Design review of an antibody Fv against ribosomal protein uL23

A strand phenylalanine, flanked by a lysine and a proline, marks this site on large ribosomal subunit protein uL23 from Euteleostomi.

The target sequence is: GKGAPRRNKLDHYAIIKFPLTTESAMKKIEDNNTLVFIVDVKANKHQIKQAVKKLYDIDVAKVNTLIRPDGEKKAYVRLAPDYDALDVANKIGII

The starting Fv is: VH: QVQLVQSGAEVKKPGASVKVSCKASGYTFTKYNMNWVRQATGQGLEWMGWMSGYSGATGYAQKFQGRVTMTRNTSISTAYMELSSLRSEDTAVYYCARETVTDSDGGVSVGFVWGQGTTVTVSS VL: QSVLTQPPSVSAAPGQKVTISCSGSSSDEFFAAIYWYQQLPGTAPKLLIYSDSSRASGIPDRFSGSKSGTSATLGITGLQTGDEADYYCGTLVLKGTMRWVFGGGTKLTVL

Structure prediction before any mutation:
């Protein structure tokens, strides 16, 4: 057969670029149990979910994404009900 | 225009403390995190810690835990960094640095806007 | 010890191209986006590149950035004597309590 398939170039370590700490992101933490990140534009929702679970050892209920006008991908990561986004944010130092 | 203006140079003896101020202008002070970074002569940049613009909570680099205190006075848009139990290796330029975003509503972090630096010399 | 490793110095002639590398020291660290700063002698650092490859406002396109895994590269083409400076990479380490880290810096000499 042809050569071996290329390994996935999108490393788990490269998916999350940084957490947002803006006022609107903080409201998502408080009101919607949701952490907000800027992520690699090539990352899909499953990759984002797995990266966040691995990074913070938490369960994720849902990931929604959008592409901003500047070309960056924003991810809204809602935590499972047994995890409190405010507690997680405080523990990791983004509030 | 965003500006961070720091207090003047300090000369201290070992064992003393120093408190550096950083007066911010040109933006809403509490919307952005403030960081402190130092640089010894001929050396690289060393992150010391930060304070959340939203909550005022602090996070310190492990190396400085127990010796550094970061505070602020929001009524005069001024951040402070105090370093205690000074040693000769604390001789450095100390910078305040505001995290910048492309959009105040949730934009991309673009790194730091830096103050002019404050030289602290620790000598006997 | 720096989590990010840079060569201590690089040099090239005016008009030439140079690259400056920035490598993570541990694969167990979650490195966020890479940022590049220029520090001219006697001045505070200035942002060049954010989010791995985006140029800061006012930075000419002869400055470029790229990242692959935990390794990043700053490229400078059309070197000018005014580019002589120290260059630092930086990132936000996400694992554990979040913290900023910087590389050790690279002195660029334009011959």
């Amino acid at each position: 057969g042809k050569g071996a398939p290329r390994r996935n170039k999108l490393d788990h370590y490269a998916i999350i670029k940084f957490p947002l700490t803006t006022e609107s992101a903080m409201k998502k933490i408080e009101d919607n149990n949701t952490l907000v990140f800027i992520v690699d534009v090539k990352a899909n929702k499953h990759q984002i979910k797995q990266a966040v679970k691995k990074l913070y050892d938490i369960d994720v209920a849902k990931v929604n994404t959008l592409i901003r006008p500047d070309g960056e991908k924003k991810a809204y990561v809602r935590l499972a009900p047994d995890y409190d986004a405010l507690d997680v944010a405080n523990k990791i130092g983004i509030i | 225009q965003v500006q961070l203006v720091q207090s003047g140079a300090e000369v201290k003896k070992p064992g003393a403390s120093v408190k550096v101020s950083c007066k911010a202008s040109g933006y809403t002070f509490t919307k952005y995190n403030m960081n402190w970074v130092r640089q010894a002569t001929g050396q690289g940049l060393e992150w010391m810690g930060w304070m959340s613009g939203y909550s005022g909570a602090t996070g310190y680099a492990q190396k400085f835990q127990g010796r550094v205190t970061m505070t602020r006075n929001t009524s005069i848009s001024t951040a402070y960094m105090e370093l205690s139990s000074l040693r000769s290796e604390d001789t450095a330029v100390y910078y305040c640095a505001r995290e910048t975003v492309t959009d105040s509503d949730g934009g991309v972090s673009v790194g730091f806007v830096w103050g002019q630096g404050t030289t602290v010399t620790v000598s006997s | 010890q720096s989590v990010l490793t840079q060569p201590p110095s690089v040099s090239a002639a005016p008009g030439q191209k140079v690259t400056i590398s920035c490598s993570g020291s541990s694969s167990d660290e979650f490195f966020a986006a890479i940022y590049w700063y220029q520090q001219l002698p006697g001045t505070a650092p200035k942002l060049l590149i954010y989010s791995d490859s985006s140029r800061a406002s006012g930075i000419p396109d002869r400055f470029s950035g790229s990242k692959s895994g935990t390794s990043a590269t700053l490229g400078i083409t059309g070197l000018q004597t005014g580019d002589e400076a120290d260059y630092y990479c930086g990132t936000l380490v996400l694992k554990g309590t979040m913290r900023w880290v910087f590389g050790g810096g690279t002195k660029l000499t334009v011959l």

All structures and effects on binding described here are computed, with none measured. Numbering is sequential along each chain rather than by an antibody scheme. Binder residues are marked heavy or light, and the rest belong to the target.

At the start, heavy CDR-H3 covers Phe18 and reaches Ser24 and Arg68. The light chain lies against Tyr13, Pro19 and Leu55, and pairs its backbone with those of Lys17 and Ile92.

Heavy Ser104 to Asp performs about as well in silico as the starting design. The serine has no steady contact, whereas the aspartate hydrogen-bonds to Ser24 and forms a salt bridge with Lys74. The bridge from heavy Asp103 to Arg68 disappears, along with packing on Glu72 and Pro19, so gains and losses may cancel. The serine stays.

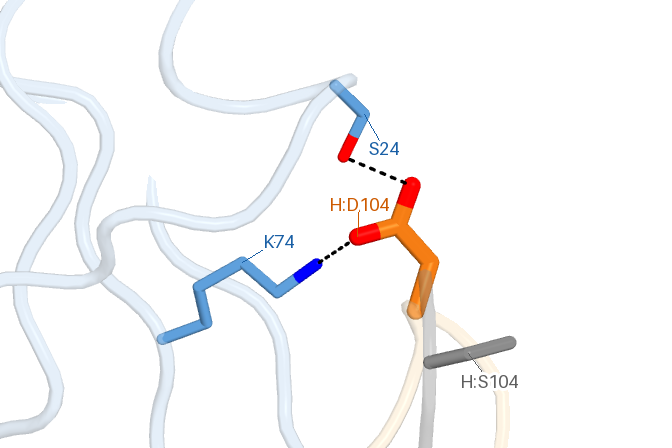
Heavy Ser104 to Asp, with the old side chain in gray, the new one in orange, and target Ser24 and Lys74 in blue. These views use one predicted model apiece and draw its polar contacts as dashes; the text goes by what most predictions agree on, which may be fewer bonds.

Light Ala32 to Gly outperforms the start in silico and becomes the running best. The CDR-L1 alanine rests against Lys17, while glycine only grazes Ile16 and Lys17. Reduced contact does not explain the gain, though removing the methyl group may let the loop settle more comfortably.

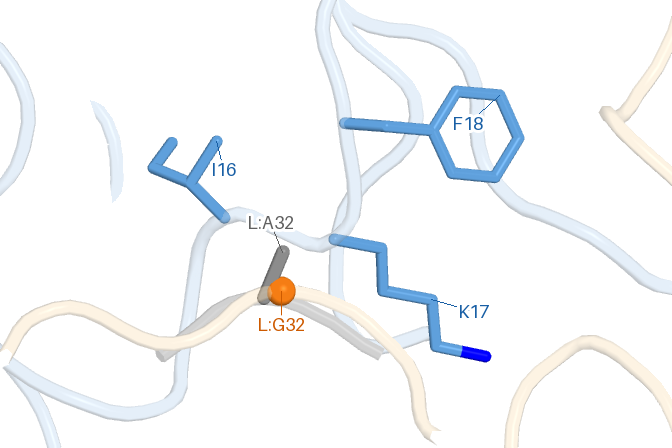
Light Ala32 to Gly beside target Ile16, Lys17 and Phe18.

Heavy Ala57 to Asp with light Asp28 to Glu underperforms the running best in silico. Heavy position 57 skims Ile95 either way, and light position 28 trades its hydrogen bond to Tyr13 for packing. The lost bond or an unpartnered new charge could be responsible, but the variant does not separate them.

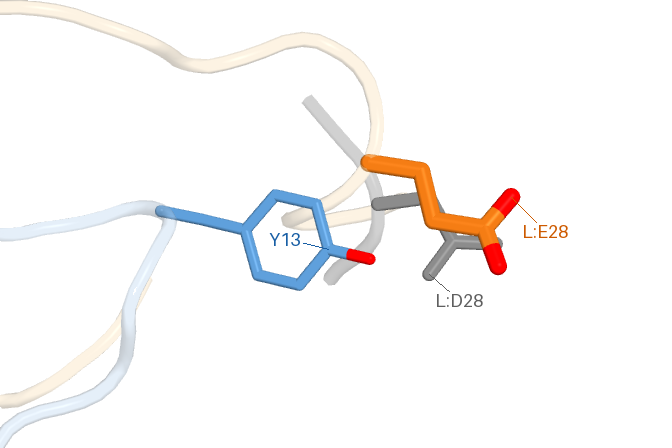
Light Asp28 to Glu beside target Tyr13.

Heavy Ser104 to Thr leaves computed performance essentially unchanged and is not kept. Here the serine just brushes Thr22 and Glu23, and threonine finds no lasting partner, which suggests this CDR-H3 side chain contributes little.

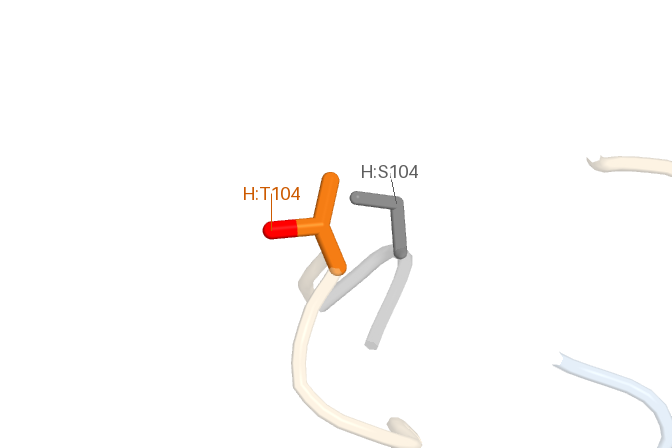
Heavy Ser104 to Thr, with no target residue near enough to draw.

Light Phe30 to Asn comes out level with the running best in silico. The ring lies against His12, Tyr13, Lys54 and Leu55, and asparagine holds none of them. Light Asp28 also loses its bond to Tyr13, while light Leu94 gains a backbone hydrogen bond to Tyr56 that may compensate. Phenylalanine stays, although it appears replaceable.

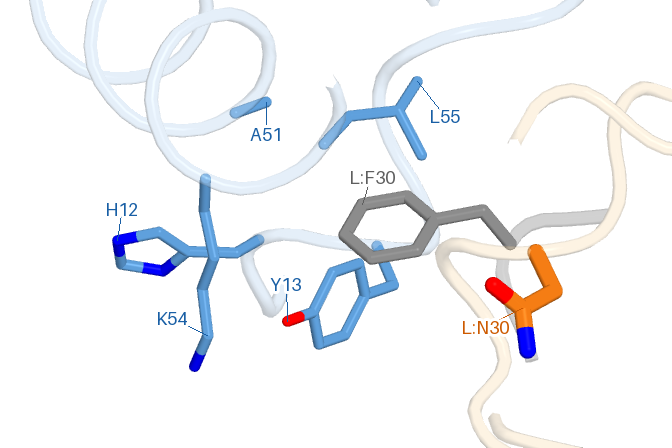
Light Phe30 to Asn among target His12, Tyr13, Lys54 and Leu55.

Pairing heavy Ser109 to Pro with light Asp28 to Glu makes no clear difference in silico. Proline keeps the contact with Phe18 and adds Leu20, while glutamate again replaces the Tyr13 hydrogen bond with packing. The mutations may each be neutral or may offset one another, and neither is carried forward.

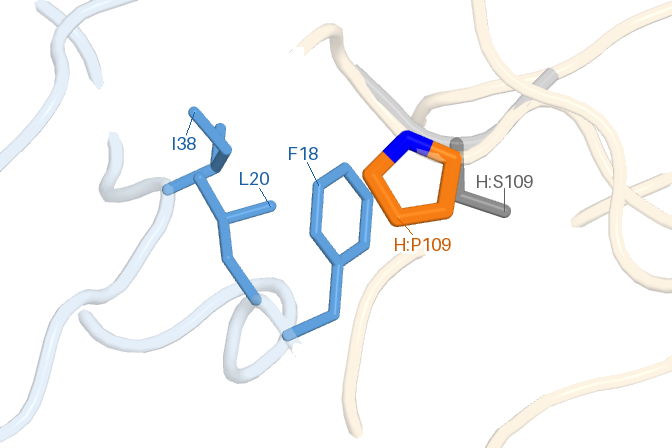
Heavy Ser109 to Pro near target Phe18, Leu20 and Ile38.

Heavy Asn33 to Tyr underperforms by a wide margin in silico. The CDR-H1 asparagine, hydrogen-bonded to Thr21 at the start, touches it only lightly in the running best. The tyrosine variant cannot be placed reliably, so it is only an inference that the ring is too bulky.

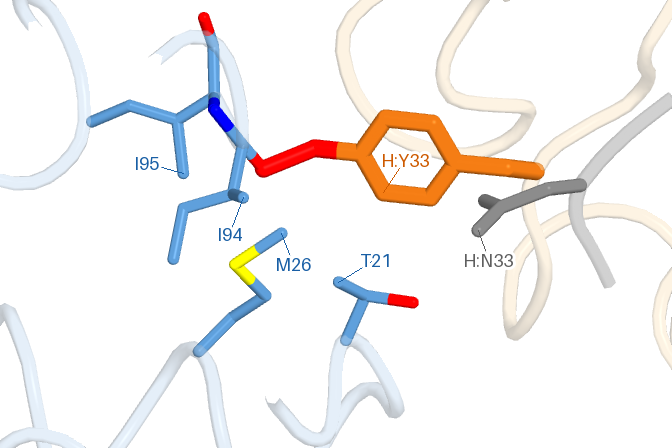
Heavy Asn33 to Tyr with target Thr21, Met26, Ile94 and Ile95.

Light Phe30 to Asp underperforms the running best in silico. Of the ring's partners only Leu55 remains, and light Asp28 loses its Tyr13 bond, although CDR-L3 gains contacts with Tyr56. Since the similarly sized asparagine is tolerated, the likelier cost is a charge partly shielded from water beside a leucine.

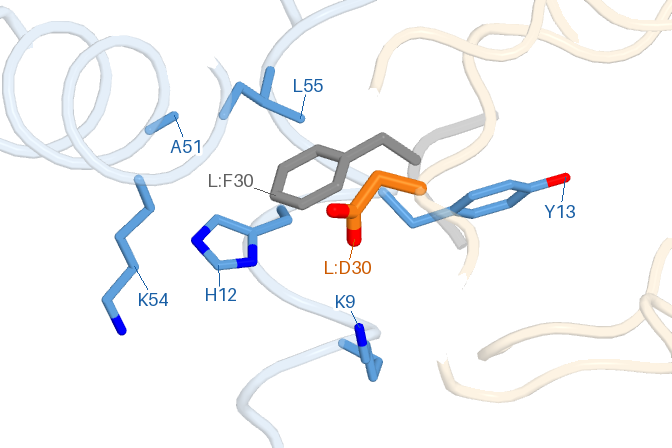
Light Phe30 to Asp near target Lys9, His12, Tyr13, Lys54 and Leu55.

Together, heavy Val108 to Met and light Met98 to Ile outperform the running best in silico, and both are kept. The valine sits against Phe18, Ile38 and Glu72, whereas its replacement only skims Arg68 and Asp70 in this model. Light Ile98 preserves the packing on Pro19, Ile92 and Ile94 and the backbone bond to Ile92. Nearby, light Leu94 gains a backbone bond to Tyr56, and heavy Thr102 replaces heavy Gly106 in bonding to Arg68. A stiffer, branched side chain may suit the hydrophobic patch, but neither mutation can be credited alone.

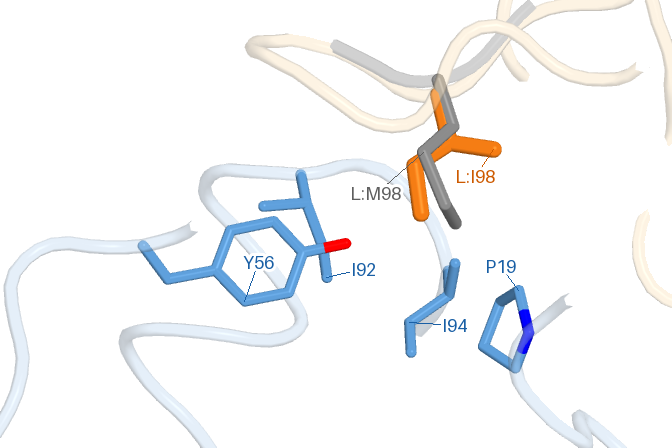
Light Met98 to Ile among target Pro19, Tyr56, Ile92 and Ile94.

The variant with light Ser51 to Lys and light Ile98 to Val greatly underperforms in silico. The serine hydrogen-bonds to both Lys17 and Glu72. Lysine forms a salt bridge with Glu72 but gives up Lys17, which it may repel. Valine keeps Ile92 and Ile94 yet no longer reaches Pro19. Either loss, or both, could account for the drop.

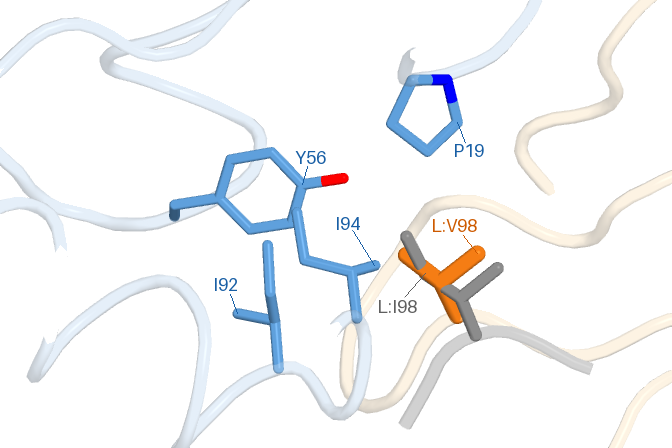
Light Ile98 to Val among target Pro19, Tyr56, Ile92 and Ile94.

With heavy Thr100 to Asn, the design outperforms the running best in silico and takes its place. Neither residue holds a steady target contact, so the effect is probably indirect, through the shape of CDR-H3. Heavy Glu99 now leans on Phe18, heavy Thr102 bonds to Asp70 instead of Arg68, and heavy Asp103 exchanges packing on Thr22 for a salt bridge with Arg68.

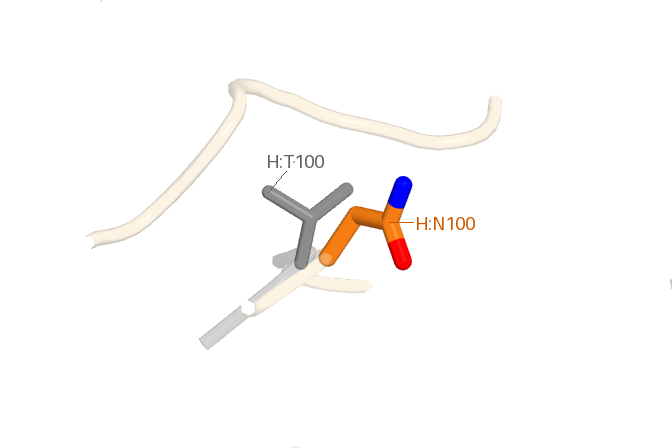
Heavy Thr100 to Asn, with no target residue within drawing range.

Heavy Tyr54 to His underperforms severely in silico. The CDR-H2 tyrosine lies against Glu23 and Met26 on a target helix, and histidine makes no consistent contact. Its smaller, more polar ring probably covers the methionine poorly.

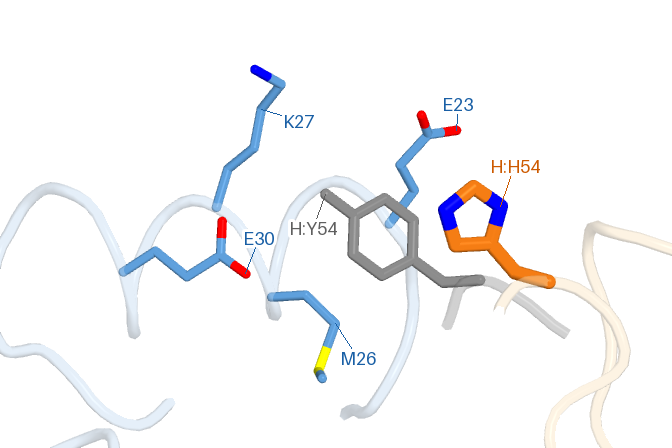
Heavy Tyr54 to His near target Glu23, Met26, Lys27 and Glu30.

Changing light Asp52 to Trp gives a variant that underperforms in silico. The aspartate scarcely meets Lys17, while tryptophan rests on Ala14 and light Lys67 gains a salt bridge with Asp40. These added contacts do not explain the decline.

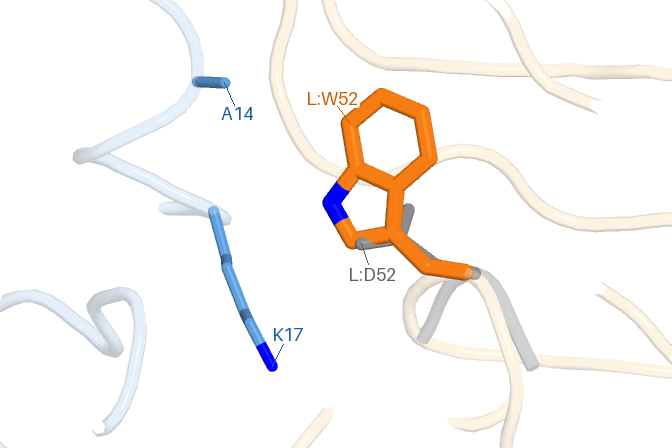
Light Asp52 to Trp beside target Ala14 and Lys17.

Heavy Glu99 to Ala strongly underperforms the running best in silico. Its contact with Phe18 vanishes, the pose shifts, and CDR-H3 loses its links to Asp70, Arg68 and Ser24. The long glutamate side chain seems to support the whole loop as well as covering the ring.

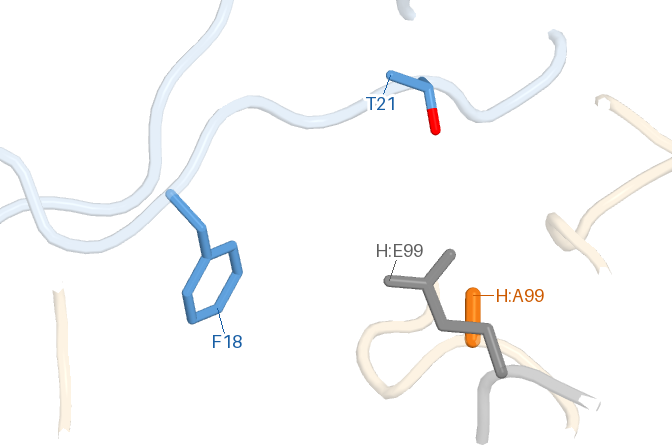
Heavy Glu99 to Ala beside target Phe18 and Thr21.

Light Gly96 to Arg underperforms sharply in silico. Glycine grazes Ile92, arginine grazes Lys91 and Ile92, and heavy Asp105 loses its backbone bond to Ser24. Such modest changes leave the size of the drop unexplained. CDR-L3 may need glycine's backbone freedom, or the new charge may sit badly near Lys91.

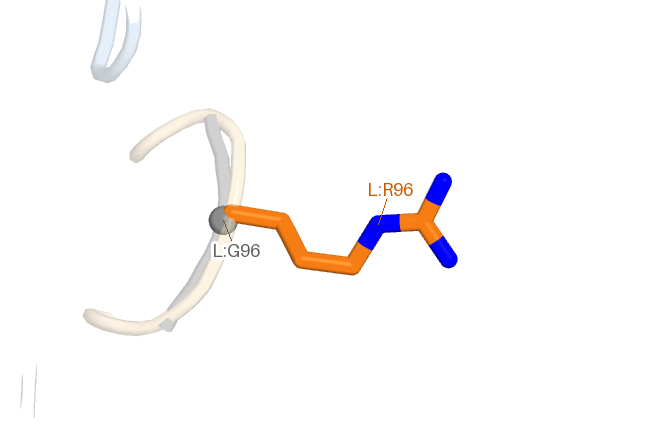
Light Gly96 to Arg, with no target residue close enough to show.

Combining heavy Gly106 to Tyr with light Phe30 to Asp underperforms the running best in silico. The tyrosine meets Pro69 but forfeits glycine's backbone bond to Arg68, and the aspartate keeps none of the phenylalanine's contacts. The pose moves, with CDR-H3 gaining Thr22 and Lys74 while losing contacts to Phe18, Asp70 and Arg68. Light Asp30 is unfavorable alone in an earlier background, so the tyrosine's own effect is uncertain.

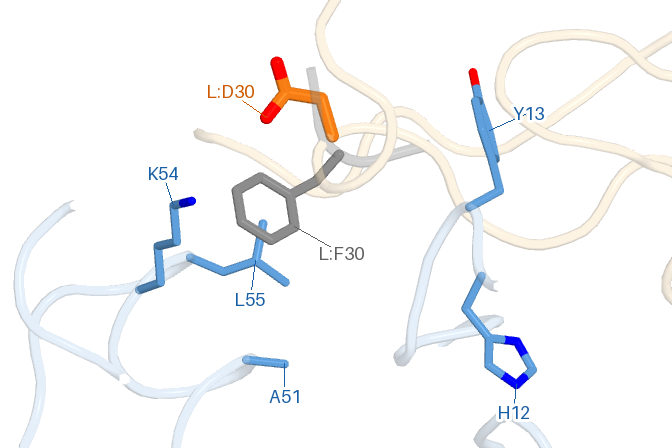
Light Phe30 to Asp with target His12, Tyr13, Ala51, Lys54 and Leu55.

The overall best carries light Ala32 to Gly, light Met98 to Ile, heavy Val108 to Met and heavy Thr100 to Asn. It far outperforms the start in silico, and its interface is confidently predicted. In this model heavy Met108 lies against Phe18, Ile38 and Glu72, as the original valine does.

Its sequence is: VH: QVQLVQSGAEVKKPGASVKVSCKASGYTFTKYNMNWVRQATGQGLEWMGWMSGYSGATGYAQKFQGRVTMTRNTSISTAYMELSSLRSEDTAVYYCARENVTDSDGGMSVGFVWGQGTTVTVSS VL: QSVLTQPPSVSAAPGQKVTISCSGSSSDEFFGAIYWYQQLPGTAPKLLIYSDSSRASGIPDRFSGSKSGTSATLGITGLQTGDEADYYCGTLVLKGTIRWVFGGGTKLTVL

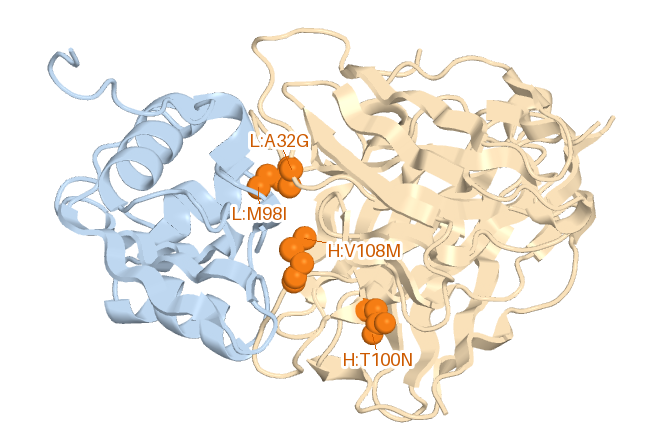
The whole final complex, with the target in pale blue, the binder in pale orange and side chains that differ from the start as orange spheres.

The predictions favor a binder that encloses Phe18 and Pro19 and secures the edges with polar contacts. Heavy Glu99, heavy Met108, heavy Ser109, light Leu92 and light Trp100 surround Phe18. Light position 98 appears to want a hydrophobic side chain long enough to span Pro19, Ile92 and Ile94, with isoleucine favored alongside heavy Met108. Around this core, the models favor a large aromatic at heavy 54 against Met26, small polar residues at heavy 33 for Thr21 and probably light 51 for Lys17 and Glu72, and a CDR-H3 that reaches Arg68 and Asp70. Residues with little contact matter too, with glycine preferred at light 32 and light 96 and asparagine at heavy 100.

Heavy 104 tolerates aspartate or threonine, and light 30 accepts asparagine. The predictions argue against aspartate at light 30, shortening heavy Glu99 to alanine, histidine at heavy 54, and bulky replacements at heavy 33, light 52 or light 96.